# A nanobody against a DUF3263 domain-containing protein from Rhodococcus

Target, the DUF3263 domain-containing protein (possibly one domain of it): MTKDELAMLDFAVKWAPFGGGDEHILPEFGVFPAVFYRRLQRLLTRHPSVNDSVRRRLDELCTVKLTPARPDRRRSHSRVPTMH

Starting binder, a nanobody numbered sequentially along its chain: QVQLVESGGGLVQPGGRLRLSCAASGFTSSLSFMQWYRQSPGTERELVAAIRGDGSKTDYGDSVKGRFTISRDNAKTTVYLEMNSLKPEDTATYYCSAVGVFGEYWGRGTQVTVSS

A model of the two together, with the target as the first chain:
Amino acid sequence: MTKDELAMLDFAVKWAPFGGGDEHILPEFGVFPAVFYRRLQRLLTRHPSVNDSVRRRLDELCTVKLTPARPDRRRSHSRVPTMH
Amino acid sequence: QVQLVESGGGLVQPGGRLRLSCAASGFTSSLSFMQWYRQSPGTERELVAAIRGDGSKTDYGDSVKGRFTISRDNAKTTVYLEMNSLKPEDTATYYCSAVGVFGEYWGRGTQVTVSS
Repeated sequence: MTKDELAMLDFAVKWAPFGGGDEHILPEFGVFPAVFYRRLQRLLTRHPSVNDSVRRRLDELCTVKLTPARPDRRRSHSRVPTMH
Repeated sequence: QVQLVESGGGLVQPGGRLRLSCAASGFTSSLSFMQWYRQSPGTERELVAAIRGDGSKTDYGDSVKGRFTISRDNAKTTVYLEMNSLKPEDTATYYCSAVGVFGEYWGRGTQVTVSS
């Protein structure tokens, strides 16, 4: 995993519980949000070291961000698995 | 080894207050965010509050908004949940969780019981 790939993953995890950090993507990464989330999706398939629960959270975020519907409903998804 | 240890639970009367603590140790990578969630017998687990790793953003479940406050200490090794105006419905086991790119970590939980 490259330094730039890790920076994208860390950014996405930091912002996921808050609906993403879309207004910061262009300044920090030099790409528009749609490009960022398409790249993030590909990173998630290429890096098995990403934690499985984190991967699922980020896959969901990417799906929401890349879908044309209105995806602002973070609280409609449980952040805690039903297992423990 | 990574550990999350909750404390501060107990028995309290309705309208009372408690402060939960979650002490984090053994992390080898930075944490992206931390959260509190709770579970009562017979219910699904519920997200209570989340705080970004640098403390700059917080969010809350609708049922606790305005009554609970999540915070971090300056050393960023402990996360707190200040619980005010407690109700019987707040009775649950409260769990601390910490999340980074490479791991999601859990505490064992602390019991909060709100009863007259």

The site combined helical target residues, including L6, L9, D10, V13, K14, W15, S53 and R57, with loop residues such as M1, P17, F18, S49 and N51. Initially, the binder's CDR1 lay against target D10, V13, K14 and P17, and CDR2 covered W15 and F18. CDR3 reached the target's first helix and the stretch from S49 to R57.

Every structure and binding outcome here was computed, and none was measured. Each variant was built on and compared with the template, meaning the best design up to that point.

## R52->Y + T58->K + G100->P

The prediction for R52->Y + T58->K + G100->P was that binding went sharply down. In the binder's CDR2, R52 had rested against target W15 and F18, while T58 grazed F18. G100, in CDR3, had grazed target V13 and V54. The variant could not be placed reliably on the target. Proline restricts the backbone and tyrosine adds a rigid ring, but neither could be singled out as the cause.

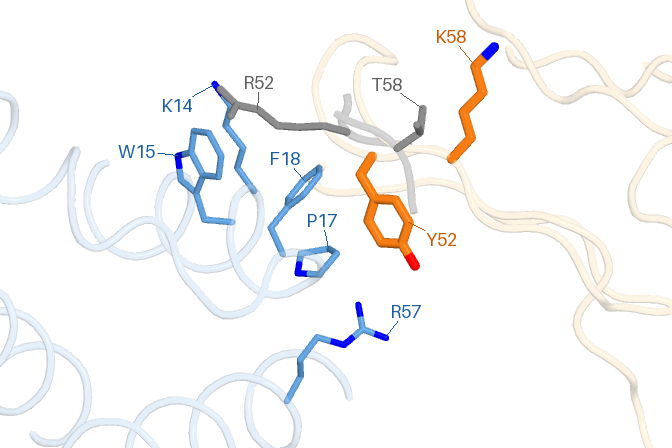
Binder R52->Y + T58->K near target K14, W15, P17 and F18, with old side chains in gray, new ones in orange and target residues in blue. Here and below, any dashes link polar atoms that lie close in one sampled model; some don't hold up in repeat predictions, and the text doesn't count them.

## S30->N + K57->P + G100->L

Within the binder, S30->N + K57->P + G100->L greatly decreased predicted affinity. Binder S30, in CDR1, had made no lasting contact, and G100 only slight ones, but K57 had lain against target W15 and F18. Again, no dependable pose emerged. Proline may have removed the long carbon chain that lysine offers aromatic rings, or distorted CDR2, though the other substitutions could also have contributed.

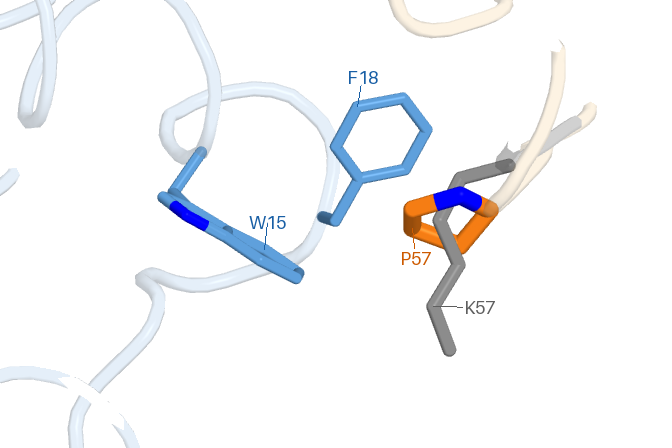
Binder K57->P beside target W15 and F18.

## F33->Y

Predicted affinity for F33->Y was classed as improved. This CDR1 residue met target V13 and P17 both before and after, so the contacts did not explain the gain. Tyrosine kept an aromatic ring against these nonpolar residues and added a hydroxyl capable of hydrogen bonding. The variant became the template.

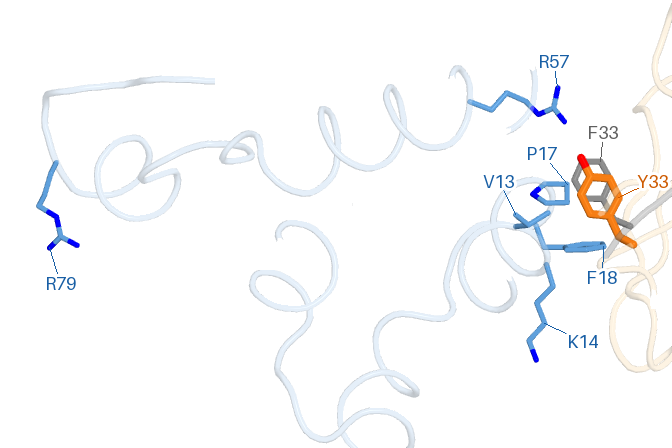
Binder F33->Y with target V13, K14, P17, F18 and R57.

## D59->L

The D59->L variant was judged about equivalent to the template in predicted binding. Leucine touched target F18 from CDR2, as aspartate had. A nonpolar side chain should suit that ring, but binder A50 lost its contact with F18, and binder R52 came close to the likewise positive target K14. These shifts may have offset any benefit, and the template was retained.

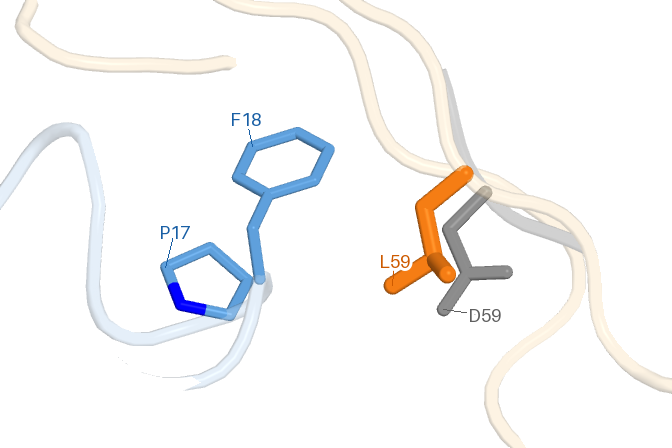
Binder D59->L beside target P17 and F18.

## R52->M + F102->R

The modeled complex suggested that R52->M + F102->R tightened binding. Binder M52 kept arginine's contacts with target K14, W15 and F18. Its uncharged, flexible chain plausibly suited two aromatic rings and a neighboring lysine. In CDR3, F102 had lain against target M1, L6 and S49, whereas R102 only grazed N51.

Elsewhere, binder Y33 gained a hydrogen bond to target R57, binder V99 reached that same arginine, and binder V101 met target V13. Binder S32 lost its hydrogen bond to target D10, while V101 lost target L6 and a backbone hydrogen bond with N51. Neither substitution could be credited alone, and both were carried forward.

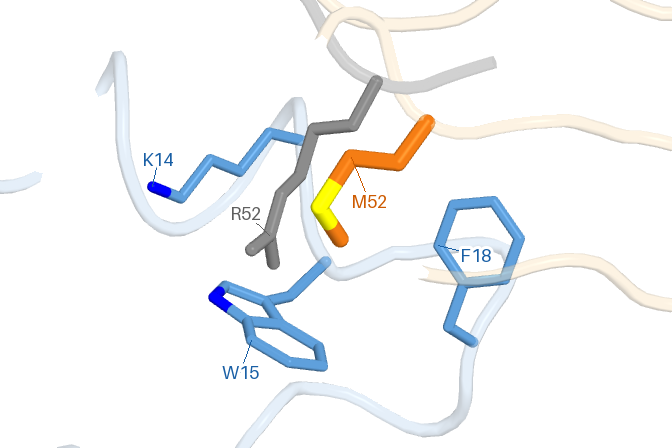
Binder R52->M against target K14, W15 and F18.

## G100->L

For G100->L, the computed call was that binding went down. Despite its size, leucine only skimmed target V13 and V54, as glycine had, and neighboring binder V99 lost its contact with target R57. CDR3 may have needed glycine's small size or backbone freedom here, which would also fit the earlier variants carrying proline or leucine. The template kept G100.

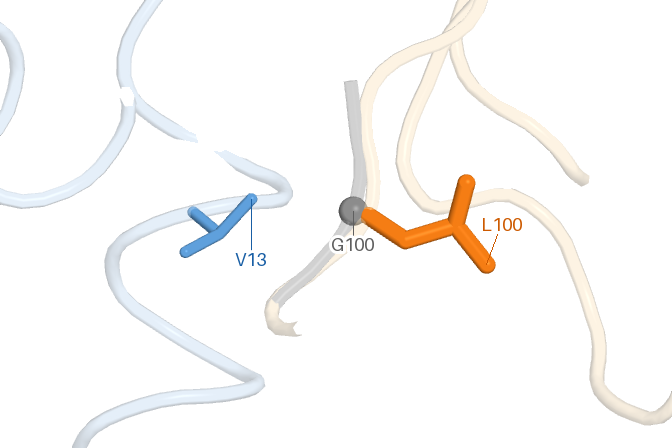
Binder G100->L near target V13.

## M52->N + K57->R

The M52->N + K57->R change greatly reduced the binder's predicted affinity. Both CDR2 residues had covered target W15 and F18, with M52 also touching K14, and the variant had no trustworthy pose. Short, polar asparagine seemed a poor replacement for methionine against aromatic rings. However, arginine's broader charged tip at binder position 57 could also have interfered.

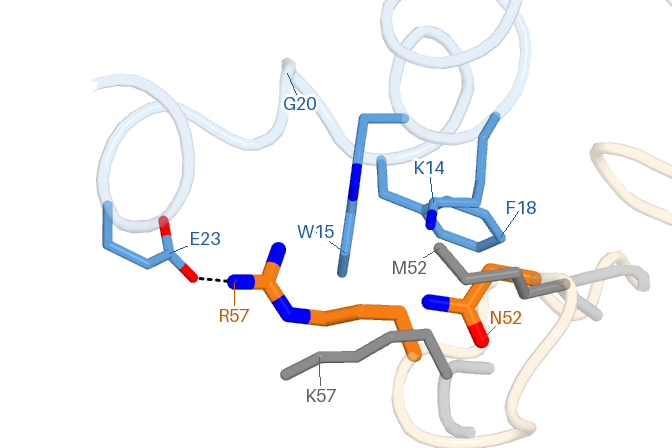
Binder M52->N + K57->R with target K14, W15, F18, G20 and E23.

## T28->V + D59->L + V101->T

Predicted affinity for T28->V + D59->L + V101->T fell in the essentially unaltered class. Binder position 28, in CDR1, made no lasting contact with either side chain. Binder L59 added target P17 to the existing contact with F18, while T101 kept target L9 and D10 but lost V13. Small gains and losses may have balanced, and nothing was carried forward.

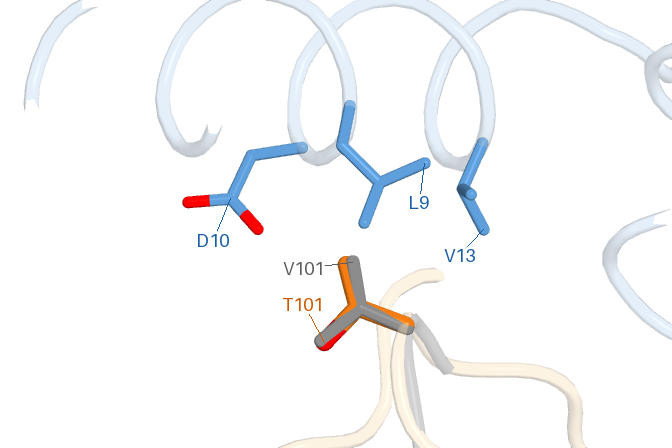
Binder V101->T with target L9, D10 and V13.

## V101->T

On its own, V101->T was judged comparable to the template in modeled binding. Threonine retained all of valine's contacts, with target L9, D10 and V13. The two side chains share a branched shape, so shape may have mattered more here than a wholly nonpolar surface. Valine stayed.

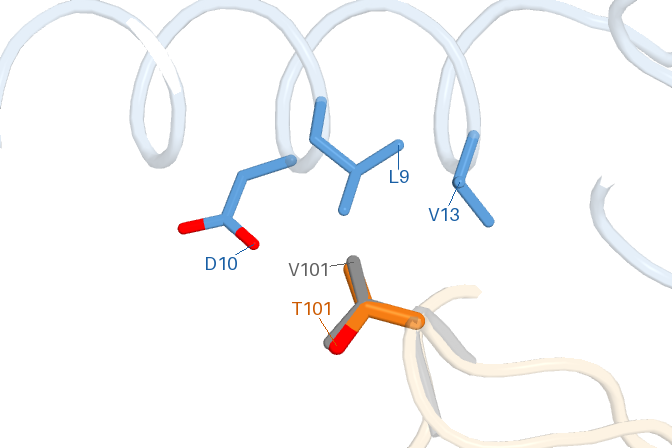
Binder V101->T beside the target helix bearing L9, D10 and V13.

## Y33->Q + D59->L

Modeling suggested that Y33->Q + D59->L greatly loosened binding. Binder Y33 had contacted target V13, P17 and F18 and hydrogen-bonded to target R57, while binder D59 had touched F18. No reliable complex was obtained for the variant. Because D59->L had been tolerated in earlier variants, loss of the aromatic ring was the likelier cause. Glutamine can form hydrogen bonds but offers no comparable broad nonpolar face.

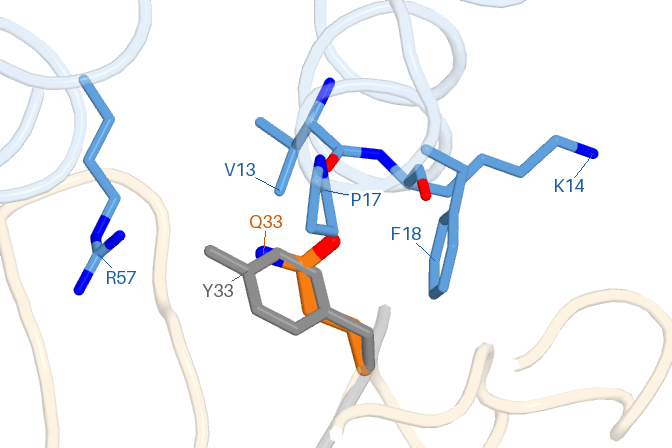
Binder Y33->Q, with the variant overlaid on the earlier design's pose, among target V13, K14, P17, F18 and R57.

## T28->V + S32->G + D59->L

The call for T28->V + S32->G + D59->L was that predicted binding went up. Binder V28 stayed out of steady contact, and L59 again reached both target P17 and F18. In CDR1, S32 had pressed against target V13 and K14, whereas glycine only brushed them. Binder V101 lost its contact with V13.

The other two substitutions had brought no gain alongside V101->T, which pointed toward S32->G, although it was never tested alone. Removing the side chain may have let CDR1 settle more comfortably against the helix. All three entered the template.

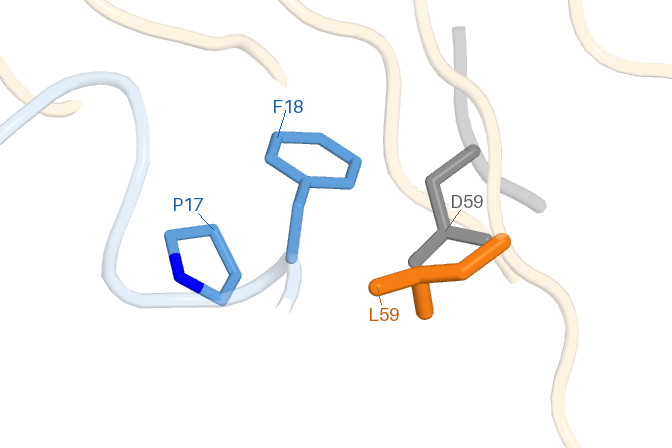
Binder D59->L next to target P17 and F18.

## L31->I + G53->S + R102->Y

Together, L31->I + G53->S + R102->Y increased the binder's predicted affinity. Binder positions 31 (CDR1) and 53 (CDR2) had no lasting target contact before or after. Where R102 had only grazed target N51, Y102 lay against M1, L6 and S49, as the original phenylalanine had. Binder V101 regained its backbone hydrogen bond with target N51, while V99 lost target R57.

An aromatic ring on this largely nonpolar patch was the most direct explanation, though indirect effects of the other substitutions remained possible. All three were carried forward.

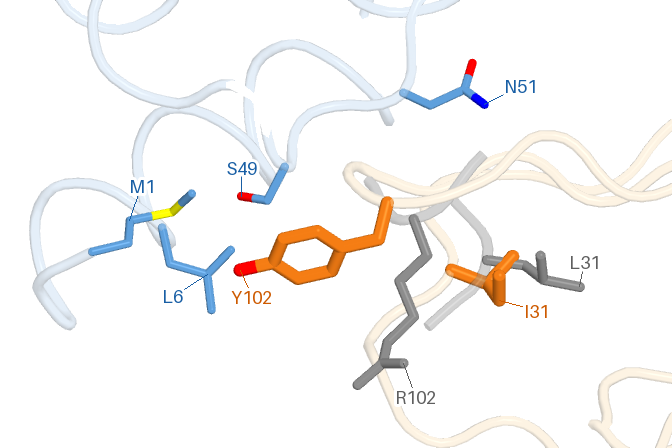
Binder R102->Y + L31->I, shown with target M1, L6, S49 and N51.

## V28->T + Y33->F + M52->I

The computed affinity of V28->T + Y33->F + M52->I was classed as roughly unaltered. Binder position 28 remained out of contact, F33 kept target V13 and P17, and I52 kept target K14, W15 and F18. Preserving an aromatic ring and a nonpolar chain apparently sufficed. Tyrosine's earlier advantage was not evident in this combination, and the template stood.

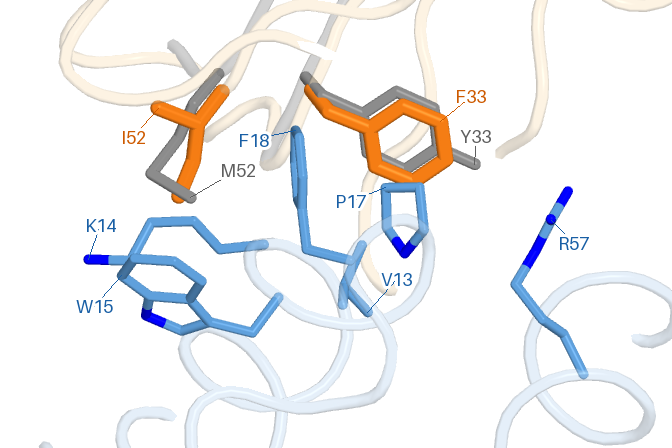
Binder Y33->F + M52->I with target V13, K14, W15, P17 and F18.

## L59->R

The L59->R variant was judged about level with the template in predicted binding. Leucine had rested on target P17 and F18. Arginine kept the F18 contact and hydrogen-bonded to the backbone of P17, apparently trading a nonpolar contact for a polar one of similar worth. Leucine was retained.

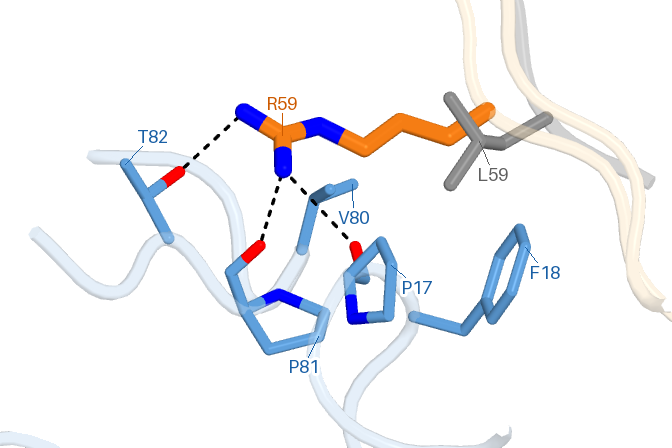
Binder L59->R with target P17, F18, V80, P81 and T82.

## I51->Y + V101->A + Y102->L

The modeled complex indicated that I51->Y + V101->A + Y102->L loosened binding. Binder position 51, in CDR2, only brushed target F18 with either side chain. A101 kept target L9 but lost L6, D10 and the backbone hydrogen bond with N51. L102 merely grazed target N51, giving up tyrosine's contacts with M1, L6 and S49. The smaller CDR3 side chains probably covered the site less well, though their separate effects were unresolved. The template was unchanged.

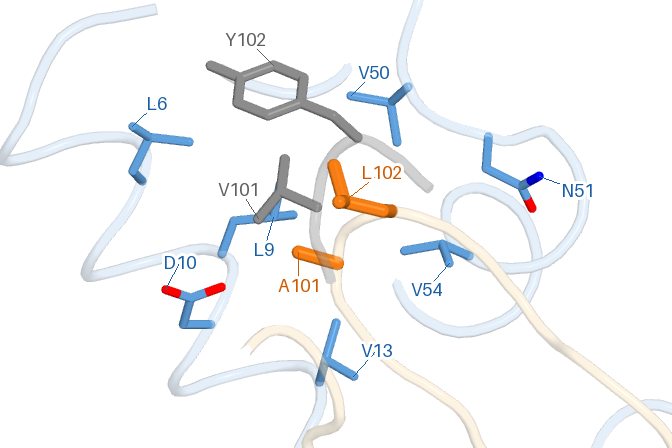
Binder V101->A + Y102->L with target L6, L9, D10, V13 and N51.

## G32->N + G100->S + E104->G

For G32->N + G100->S + E104->G, the prediction was that binding went far down. Binder N32 made fuller contact with target V13 and K14 than glycine had, while S100 still only skimmed target V13 and V54. Replacing E104 in CDR3 removed a hydrogen bond to target S53 and a salt bridge with target R57. Binder V101 gained target V13 but lost L6 and its backbone bond with N51, and Y102 lost target M1.

Losing the charge pair was a plausible cause, as was adding side chains at two glycine positions. None of these substitutions was kept.

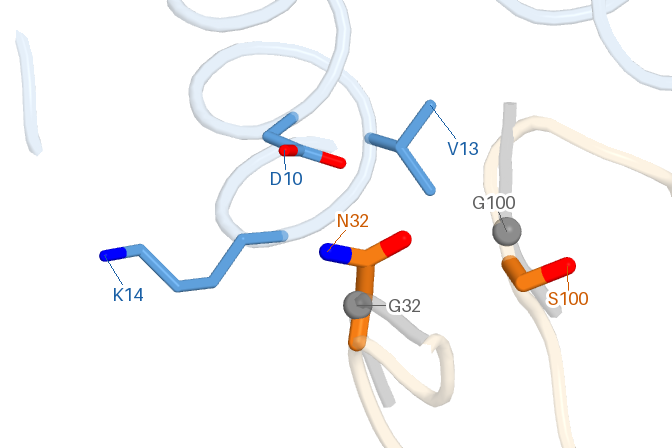
Binder G32->N + G100->S near target D10, V13 and K14.

## The overall best design

The best design was the template established by L31->I + G53->S + R102->Y: QVQLVESGGGLVQPGGRLRLSCAASGFVSSIGYMQWYRQSPGTERELVAAIMSDGSKTLYGDSVKGRFTISRDNAKTTVYLEMNSLKPEDTATYYCSAVGVYGEYWGRGTQVTVSS

Relative to the start, it carried T28->V + L31->I + S32->G + F33->Y + R52->M + G53->S + D59->L + F102->Y. Its predicted binding was far better, and its interface was modeled with confidence.

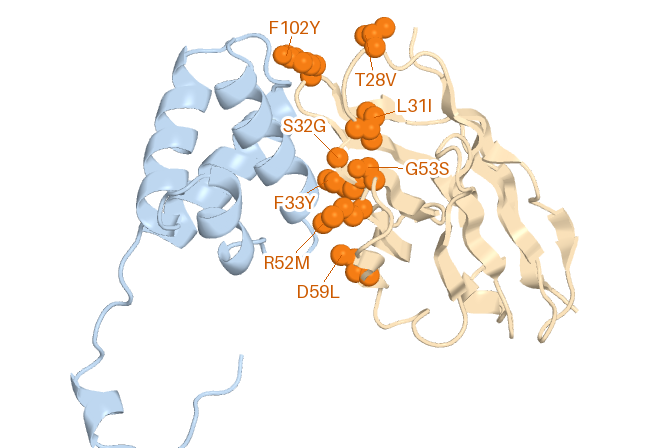
The whole final complex, with the target in pale blue, the binder in pale orange and side chains that differ from the start as orange spheres.

## What this target wants from a binder

Around target V13, W15, P17 and F18, the predictions favored an aromatic ring at binder position 33 and a nonpolar chain, methionine or isoleucine, at 52. Binder A50, K57 and L59 completed the cover over F18. Position 59 was permissive, accepting aspartate, leucine or arginine.

In CDR3, they favored a branched residue, valine or threonine, at 101 against target L9 and D10. The best design also placed tyrosine at 102 against target M1, L6 and S49, and kept E104 paired with target S53 and R57. Glycine was preferred at binder position 100 and probably at 32.

The clearest thing to avoid was a bulky side chain at binder position 100. With less certainty, because these changes came in combinations, the predictions also argued against glutamine at 33, asparagine or tyrosine at 52, replacing K57, shrinking 101 and 102 together, and removing the negative charge at 104.